Nanobody mutations against a bacterial DUF1287 domain-containing protein

The nanobody covers a patch of strands and adjoining loops on a bacterial DUF1287 domain-containing protein, where hydrophobic side chains lie among acidic residues and exposed backbone. All structures and outcomes here are computed predictions, and no binding has been measured.

Target sequence: MCGTASLTRQLQAQPILNMQPGDVLIRGGFPGHAVIVMDMAENAAGEKIYLLAQSYMPAQDIHILNNPNNKTMSPWYVLNNQDDIQTPEYFFTKEQLKTW

Starting nanobody: QVQLQESGGGLVQAGGSLRLSCAASGTTDNIDWMGWYRQAPGKEREFVATINRGGYMLYADSVKGRFTISRDNAKNTVYLQMNSLKPEDTAVYYCAVRDRYSQRSIYDYDYWGQGTQVTVSS

The two are predicted to dock like this:
């Protein structure tokens, strides 16, 4: 019991527009799911994009997640404050971004 | 494997313009980022500009406002329009492309061209 609750308390809420590499999107419940922000870029206009990855059980293989809603930007996601985040297997809300 | 063919380099006077092109051939299905790097004699290779399949563009600070990157996805070709050229832009310009699923930094590229010389005289 302590492990899951202890890990959750180490993470802090992160406003979506403050996303940084190493942040996680995490949802609790059954089944729980987490992905990590692997990389980010920002252009001169201040527009940010990001890359998501997850590890599949039982391997330690890390897989870059396609962006199913934007084929030309995939696997990159466009950072914005308006849309929730759809990955191939799971949906995340903007409020599910955490930082360490 | 991916092969890259650069063209458009040459000698130009300061204030002038050049347009570089780079066509990719071979196994191009997973190319995502296409970009330009340059290397002046005695210096390390430096990032110039890059563009992904969706048209998202990144530029080095030293070239913002003067250089414009673009691409034609149907031709697997990236272009660099270089305006207001300065002597310090003199370098070998390399085309580079990056795999869609590379886990390396966005500035690390998988395939490189042989380079094209750009010389800007004062």
């Amino acid at each position: 019991m302590c492990g899951t609750a202890s890990l959750t308390r180490q993470l802090q809420a992160q406003p979506i527009l403050n996303m940084q590499p190493g942040d996680v999107l995490i949802r609790g419940g059954f089944p729980g799911h987490a992905v990590i922000v692997m990389d980010m870029a920002e252009n001169a206009a201040g527009e940010k994009i990001y890359l998501l990855a997850q590890s599949y059980m039982p391997a330690q293989d890390i897989h870059i997640l396609n962006n199913p809603n934007n084929k030309t930007m995939s696997p990159w996601y466009v950072l914005n404050n308006q849309d929730d985040i759809q990955t191939p297997e799971y949906f995340f809300t903007k409020e599910q971004l955490k930082t360490w | 494997q991916v092969q890259l063919q650069e063209s458009g380099g040459g000698l130009v006077q300061a204030g002038g313009s050049l347009r570089l092109s780079c066509a990719a051939s071979g196994t191009t299905d997973n190319i995502d980022w296409m970009g330009w790097y340059r290397q002046a004699p005695g210096k390390e290779r430096e990032f110039v500009a890059t563009i992904n399949r969706g048209g998202y563009m990144l530029y080095a600070d030293s070239v913002k406002g003067r250089f414009t990157i673009s691409r034609d996805n149907a031709k697997n070709t990236v272009y660099l329009q270089m305006n207001s050229l300065k002597p310090e832009d003199t370098a070998v310009y390399y085309c580079a492309v990056r795999d869609r699923y590379s886990q390396r930094s966005i500035y690390d590229y998988d395939y490189w061209g042989q380079g094209t010389q750009v010389t800007v005289s004062s």

Numbering runs sequentially along each chain, not by an antibody scheme. All mutations are in the nanobody, and each mutant is built on and compared with the template, the best design so far.

1. Arg98→Lys changes a CDR3 residue that only grazes target Trp76. The mutant ranks better and becomes the template. Lys98 keeps the positive charge on a smaller group but has no persistent contact with the target, so the contacts do not explain the gain.

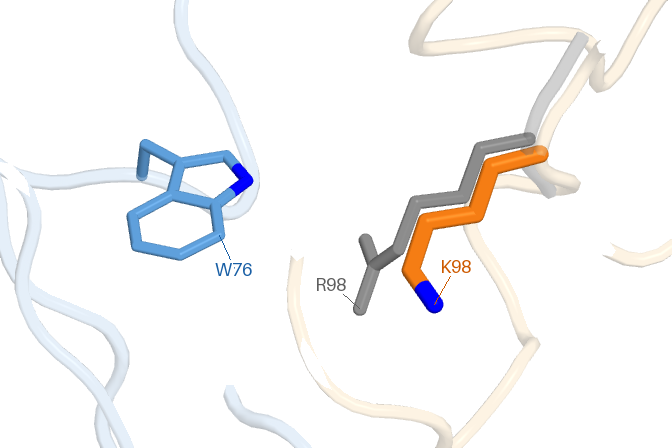
Arg98→Lys near target Trp76, with the old side chain gray, the new one orange and the target blue. These views use one predicted model apiece and draw its polar contacts as dashes; the discussion ignores those that don't recur across predictions.

2. Trp33→Tyr + Arg100→His alters a CDR1 ring resting on target Ile49 and Trp76, and a CDR3 arginine lying against target Pro75. Predicted affinity is far lower, and the model cannot place the nanobody reliably. Tyrosine may cover the hydrophobic patch less well than tryptophan, though either mutation could be responsible.

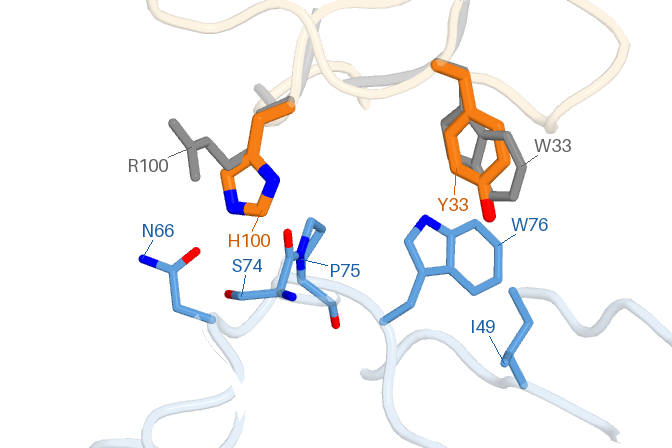
Trp33→Tyr + Arg100→His with target Ile49, Pro75 and Trp76.

3. Tyr56→Gln + Leu58→Gly replaces two CDR2 side chains. Tyr56 lies against target Asn43, Glu47, Ile49 and Met73 and hydrogen-bonds to the backbone of the first two, while Leu58 touches target Ala41 and Asn43. The calculation strongly disfavors the pair. No dependable complex emerges, plausibly because so much nonpolar packing surface is removed.

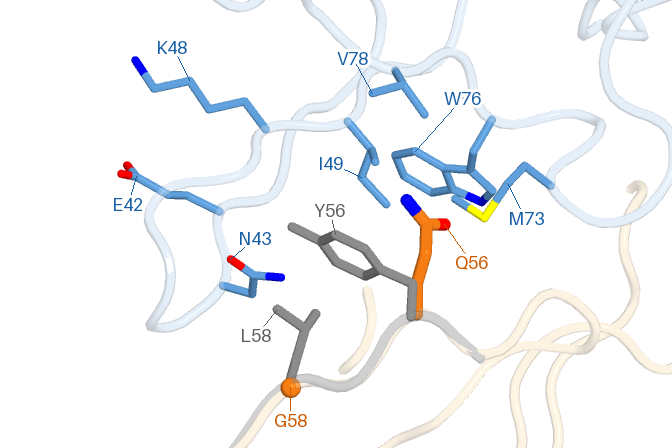
Tyr56→Gln + Leu58→Gly with target Asn43, Ile49 and Met73.

4. Asp32→Asn neutralizes a CDR1 residue in faint contact with target Ser74, Pro75 and Trp76. This mutant ranks far worse, and its placement is uncertain. Such light contacts do not explain the loss; the charge may help shape the nanobody's own loops.

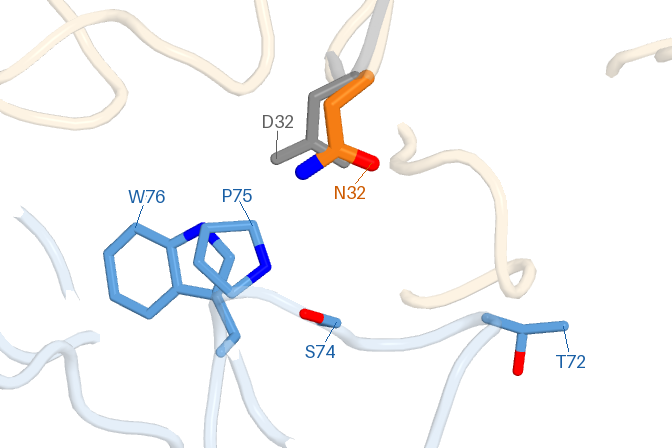
Asp32→Asn beside target Ser74, Pro75 and Trp76.

5. Trp33→Val + Met57→Thr removes the ring on target Ile49 and Trp76 and shortens a CDR2 residue that brushes target Asn43. By the model, the mutant is much less likely to bind. It has no reliable orientation. Valine is probably too small to replace tryptophan, although Thr57 may also contribute.

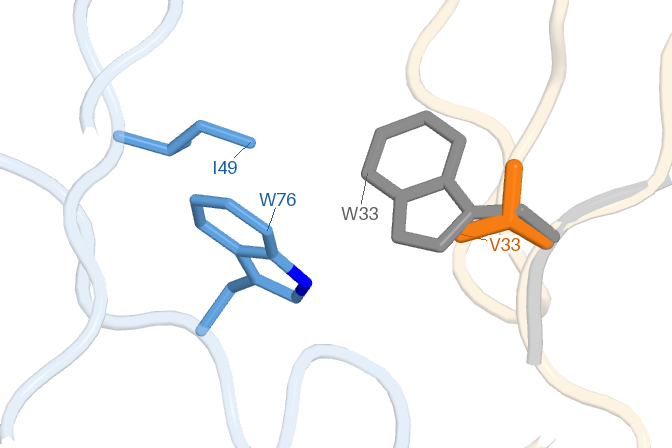
Trp33→Val facing target Ile49 and Trp76.

6. Leu58→Pro changes the residue lying on target Ala41 and Asn43. It is expected to hurt badly, and the interface cannot be modelled with confidence. Proline restricts the backbone and lacks an amide hydrogen, so it may distort this part of CDR2.

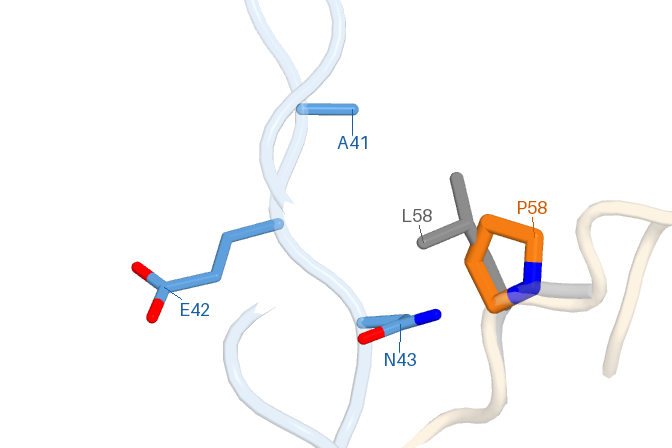
Leu58→Pro beside target Ala41, Glu42 and Asn43.

7. Ile106→Lys puts a charge on a CDR3 residue that touches target Trp76 and hydrogen-bonds through its backbone to target Asp39. Predicted affinity falls sharply. Lys106 forms a salt bridge with Asp39 and meets target Leu51, but the nanobody shifts, and CDR2 loses links to target Thr72, Met73 and the Asn43 backbone. The ion pair apparently cannot repay these losses and the cost of placing a charge near nonpolar residues.

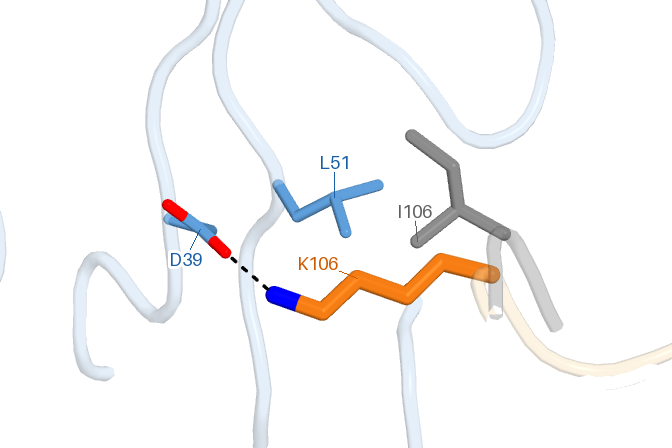
Ile106→Lys with target Asp39 and Leu51.

8. Leu58→Phe + Ser102→His enlarges both the side chain on target Ala41 and Asn43 and a CDR3 residue with no lasting target contact. The pair ranks far worse. Phe58 lies against target Asp39, His102 finds no partner, and the nanobody moves, losing the same CDR2 links as in mutant 7. A phenyl ring may be a poor neighbor for a carboxylate, but its effect is not isolated.

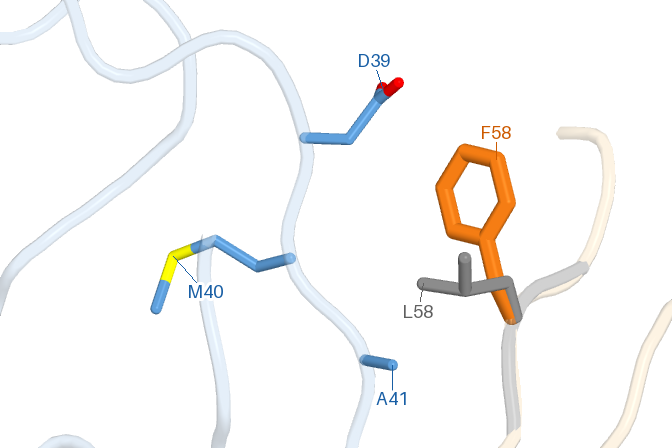
Leu58→Phe with target Asp39, Met40 and Ala41.

9. Leu58→Gly + Arg100→Ser trims the leucine on target Ala41 and Asn43 and the arginine on target Pro75. Predicted affinity is about unchanged, and the template stays. In a shifted complex, Gly58 only skims Ala41, Ser100 has no stable contact, and nanobody Tyr56 gains packing on target Ala41 and Glu42. Neither trimmed side chain seems essential, which points to Tyr56→Gln as the likelier problem in mutant 3.

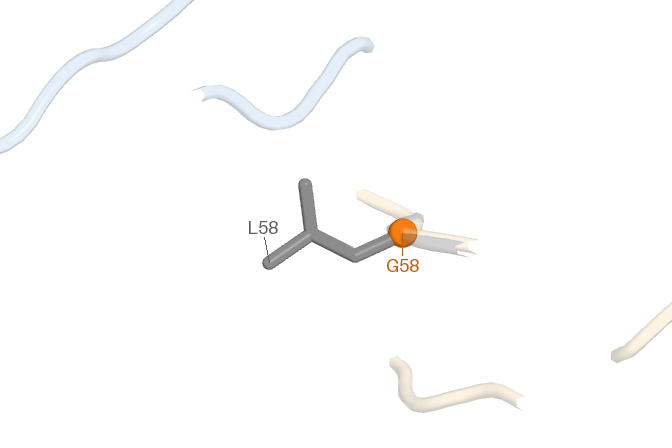
Close-up of Leu58→Gly.

10. Arg100→His + Ile106→Gln changes the CDR3 residues that touch target Pro75 and, for the isoleucine, target Asp39 and Trp76. The combination is heavily disfavored by the calculation, which settles on no clear arrangement. Losing hydrophobic character at 106 would fit mutant 7, but His100 also appears in mutant 2 and may share the blame.

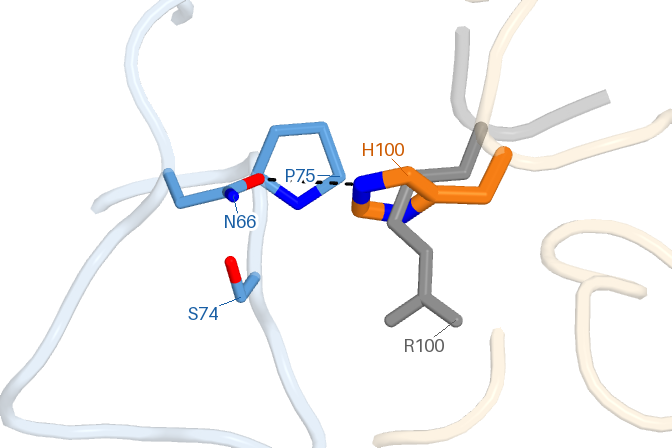
Arg100→His with target Asn66, Ser74 and Pro75.

11. Tyr56→Arg replaces the ring set among target Asn43, Glu47, Ile49 and Met73. Binding becomes far less likely, by the model, and no trustworthy placement is found. Although acidic residues are nearby, the site seems to need a flat aromatic ring more than a flexible, charged chain.

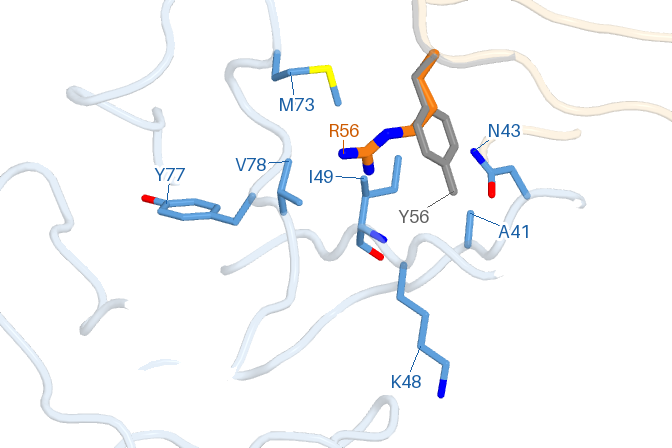
Tyr56→Arg with target Asn43, Ile49 and Met73.

12. Asp32→Ser + Ser105→Gly alters two peripheral residues, the first grazing target Ser74 to Trp76 and the second, in CDR3, grazing target Asp39. The mutant ranks much worse and lacks a well-defined interface. A structural role for Asp32 would agree with mutant 4, though glycine could also loosen CDR3.

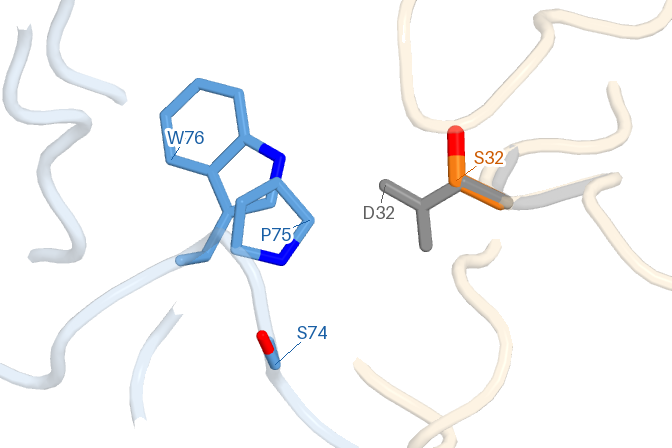
Asp32→Ser beside target Ser74, Pro75 and Trp76.

13. Gly54→Phe + Leu58→Lys changes a CDR2 glycine that shares a backbone hydrogen bond with target Thr72, and the leucine on target Ala41 and Asn43. Predicted affinity is far higher, and this mutant becomes the template. Phe54 rests on target Thr72 and Met73, while Lys58 forms a salt bridge with target Asp39. As the nanobody shifts, its Arg53 bonds to the Thr72 backbone, and its Tyr56 trades hydrogen bonds to the target backbone for packing on Ala41 and Glu42. Added nonpolar contact and charge pairing may both help, but their shares cannot be separated.

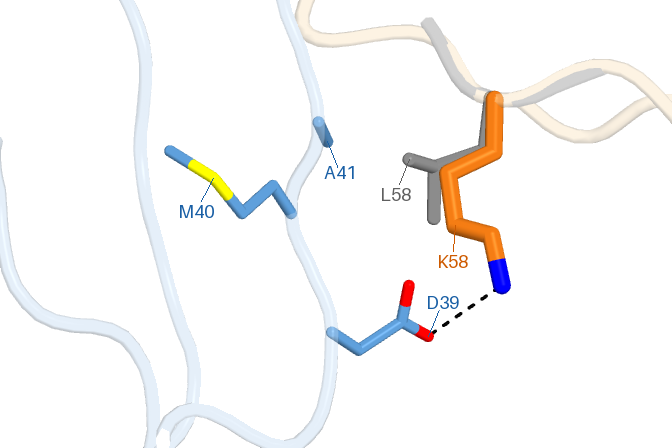
Leu58→Lys with target Asp39, Met40 and Ala41.

14. Arg53→Gln + Tyr56→Ile replaces the residue bonded to target Thr72 and the ring now touching target Ala41 to Asn43, Glu47 to Ile49, and Met73. Together they are expected to hurt greatly. The contacts are too uncertain to read, but branched isoleucine probably cannot match the ring's broad fit, and the Thr72 bond may also suffer.

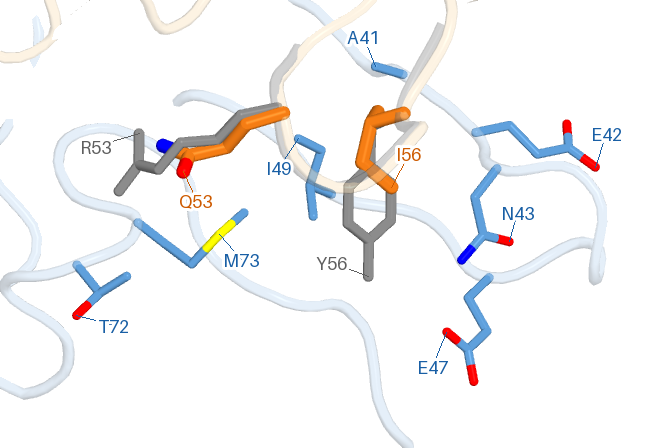
Arg53→Gln + Tyr56→Ile with target Asn43, Ile49, Thr72 and Met73.

15. Tyr56→Pro alone removes that ring from its site beside target Ile49 and Met73. The mutant ranks far below the template, with no convincing docked structure. Proline likely leaves the site unfilled and may also bend CDR2.

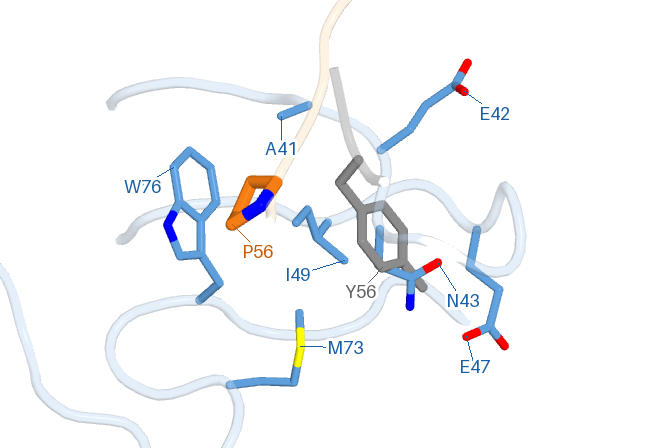
Tyr56→Pro with target Ala41, Asn43, Ile49 and Met73.

16. Trp33→Tyr + Lys58→Arg exchanges the ring on target Ile49 and Trp76 and the charge paired with target Asp39. The calculation disfavors this mutant by a wide margin. Arg58 keeps the salt bridge, whereas Tyr33 hydrogen-bonds to Trp76 in place of the former packing, and nanobody Ile106 loses target Ile64. Lost tryptophan packing is the likelier cause, in line with mutants 2 and 5, though Arg58 is not cleared.

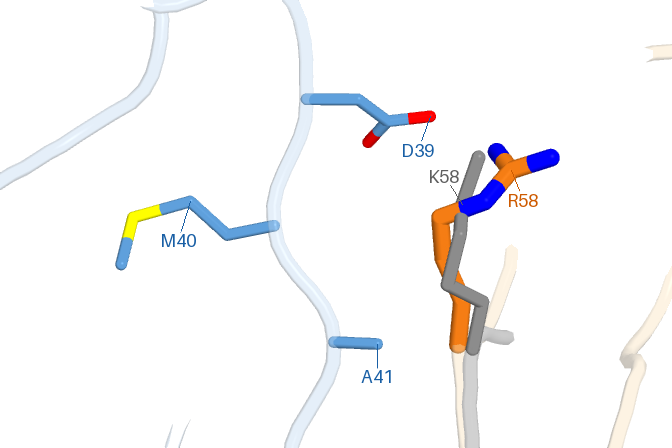
Lys58→Arg with target Asp39, Met40 and Ala41.

17. Tyr56→Ala + Lys58→His changes the ring spanning target Ala41, Ile49 and Met73 and the lysine paired with target Asp39. Predicted affinity is much lower, and the complex is poorly defined. Alanine presumably leaves a gap, while histidine, shorter and mostly neutral, is unlikely to sustain the salt bridge.

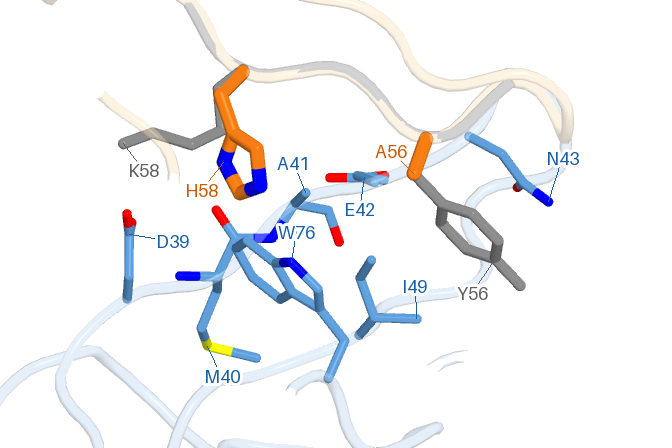
Tyr56→Ala + Lys58→His with target Asp39, Ala41, Asn43 and Ile49.

The best design is mutant 13, which carries Gly54→Phe + Leu58→Lys + Arg98→Lys. It ranks far better than the starting nanobody, and its interface is predicted with confidence.

Final nanobody: QVQLQESGGGLVQAGGSLRLSCAASGTTDNIDWMGWYRQAPGKEREFVATINRFGYMKYADSVKGRFTISRDNAKNTVYLQMNSLKPEDTAVYYCAVKDRYSQRSIYDYDYWGQGTQVTVSS

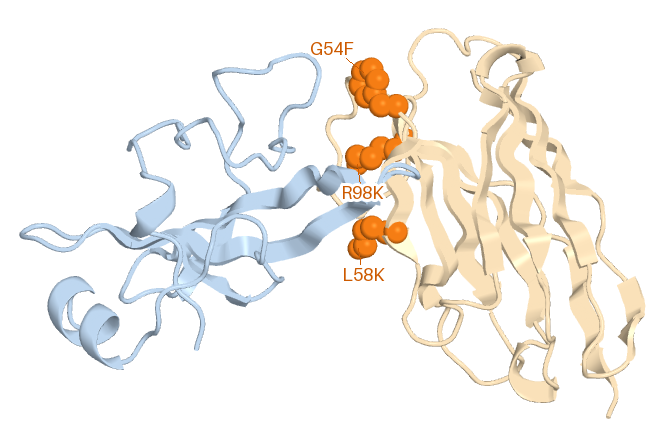
The final complex, with the target pale blue, the nanobody pale orange and side chains that differ from the start as orange spheres.

The predictions favor an interface centered on the nanobody's CDR2. Tyr56 has the strongest support, since every mutant replacing it fares far worse, although no other aromatic is tried. Around it, the model favors an aromatic at 54 over target Thr72 and Met73 together with lysine at 58 opposite target Asp39. Nanobody Arg53 and Met57 add hydrogen bonds to the target backbone at Thr72 and Glu42.

On either side, the calculation appears to prefer hydrophobic packing: Trp33 on target Ile49 and Trp76, though it is only ever mutated in pairs, and Ile106 on target Leu51, Ile64 and Pro75. Nanobody Tyr107 also hydrogen-bonds to target Asp39. Asp32 and Lys98 of the nanobody are favored for reasons their contacts do not reveal. The predictions argue against non-aromatic residues at 56, smaller ones at 33, proline at 58 and polar or charged ones at 106. A salt bridge to target Asp39 is not enough by itself, since strongly disfavored mutants form one too.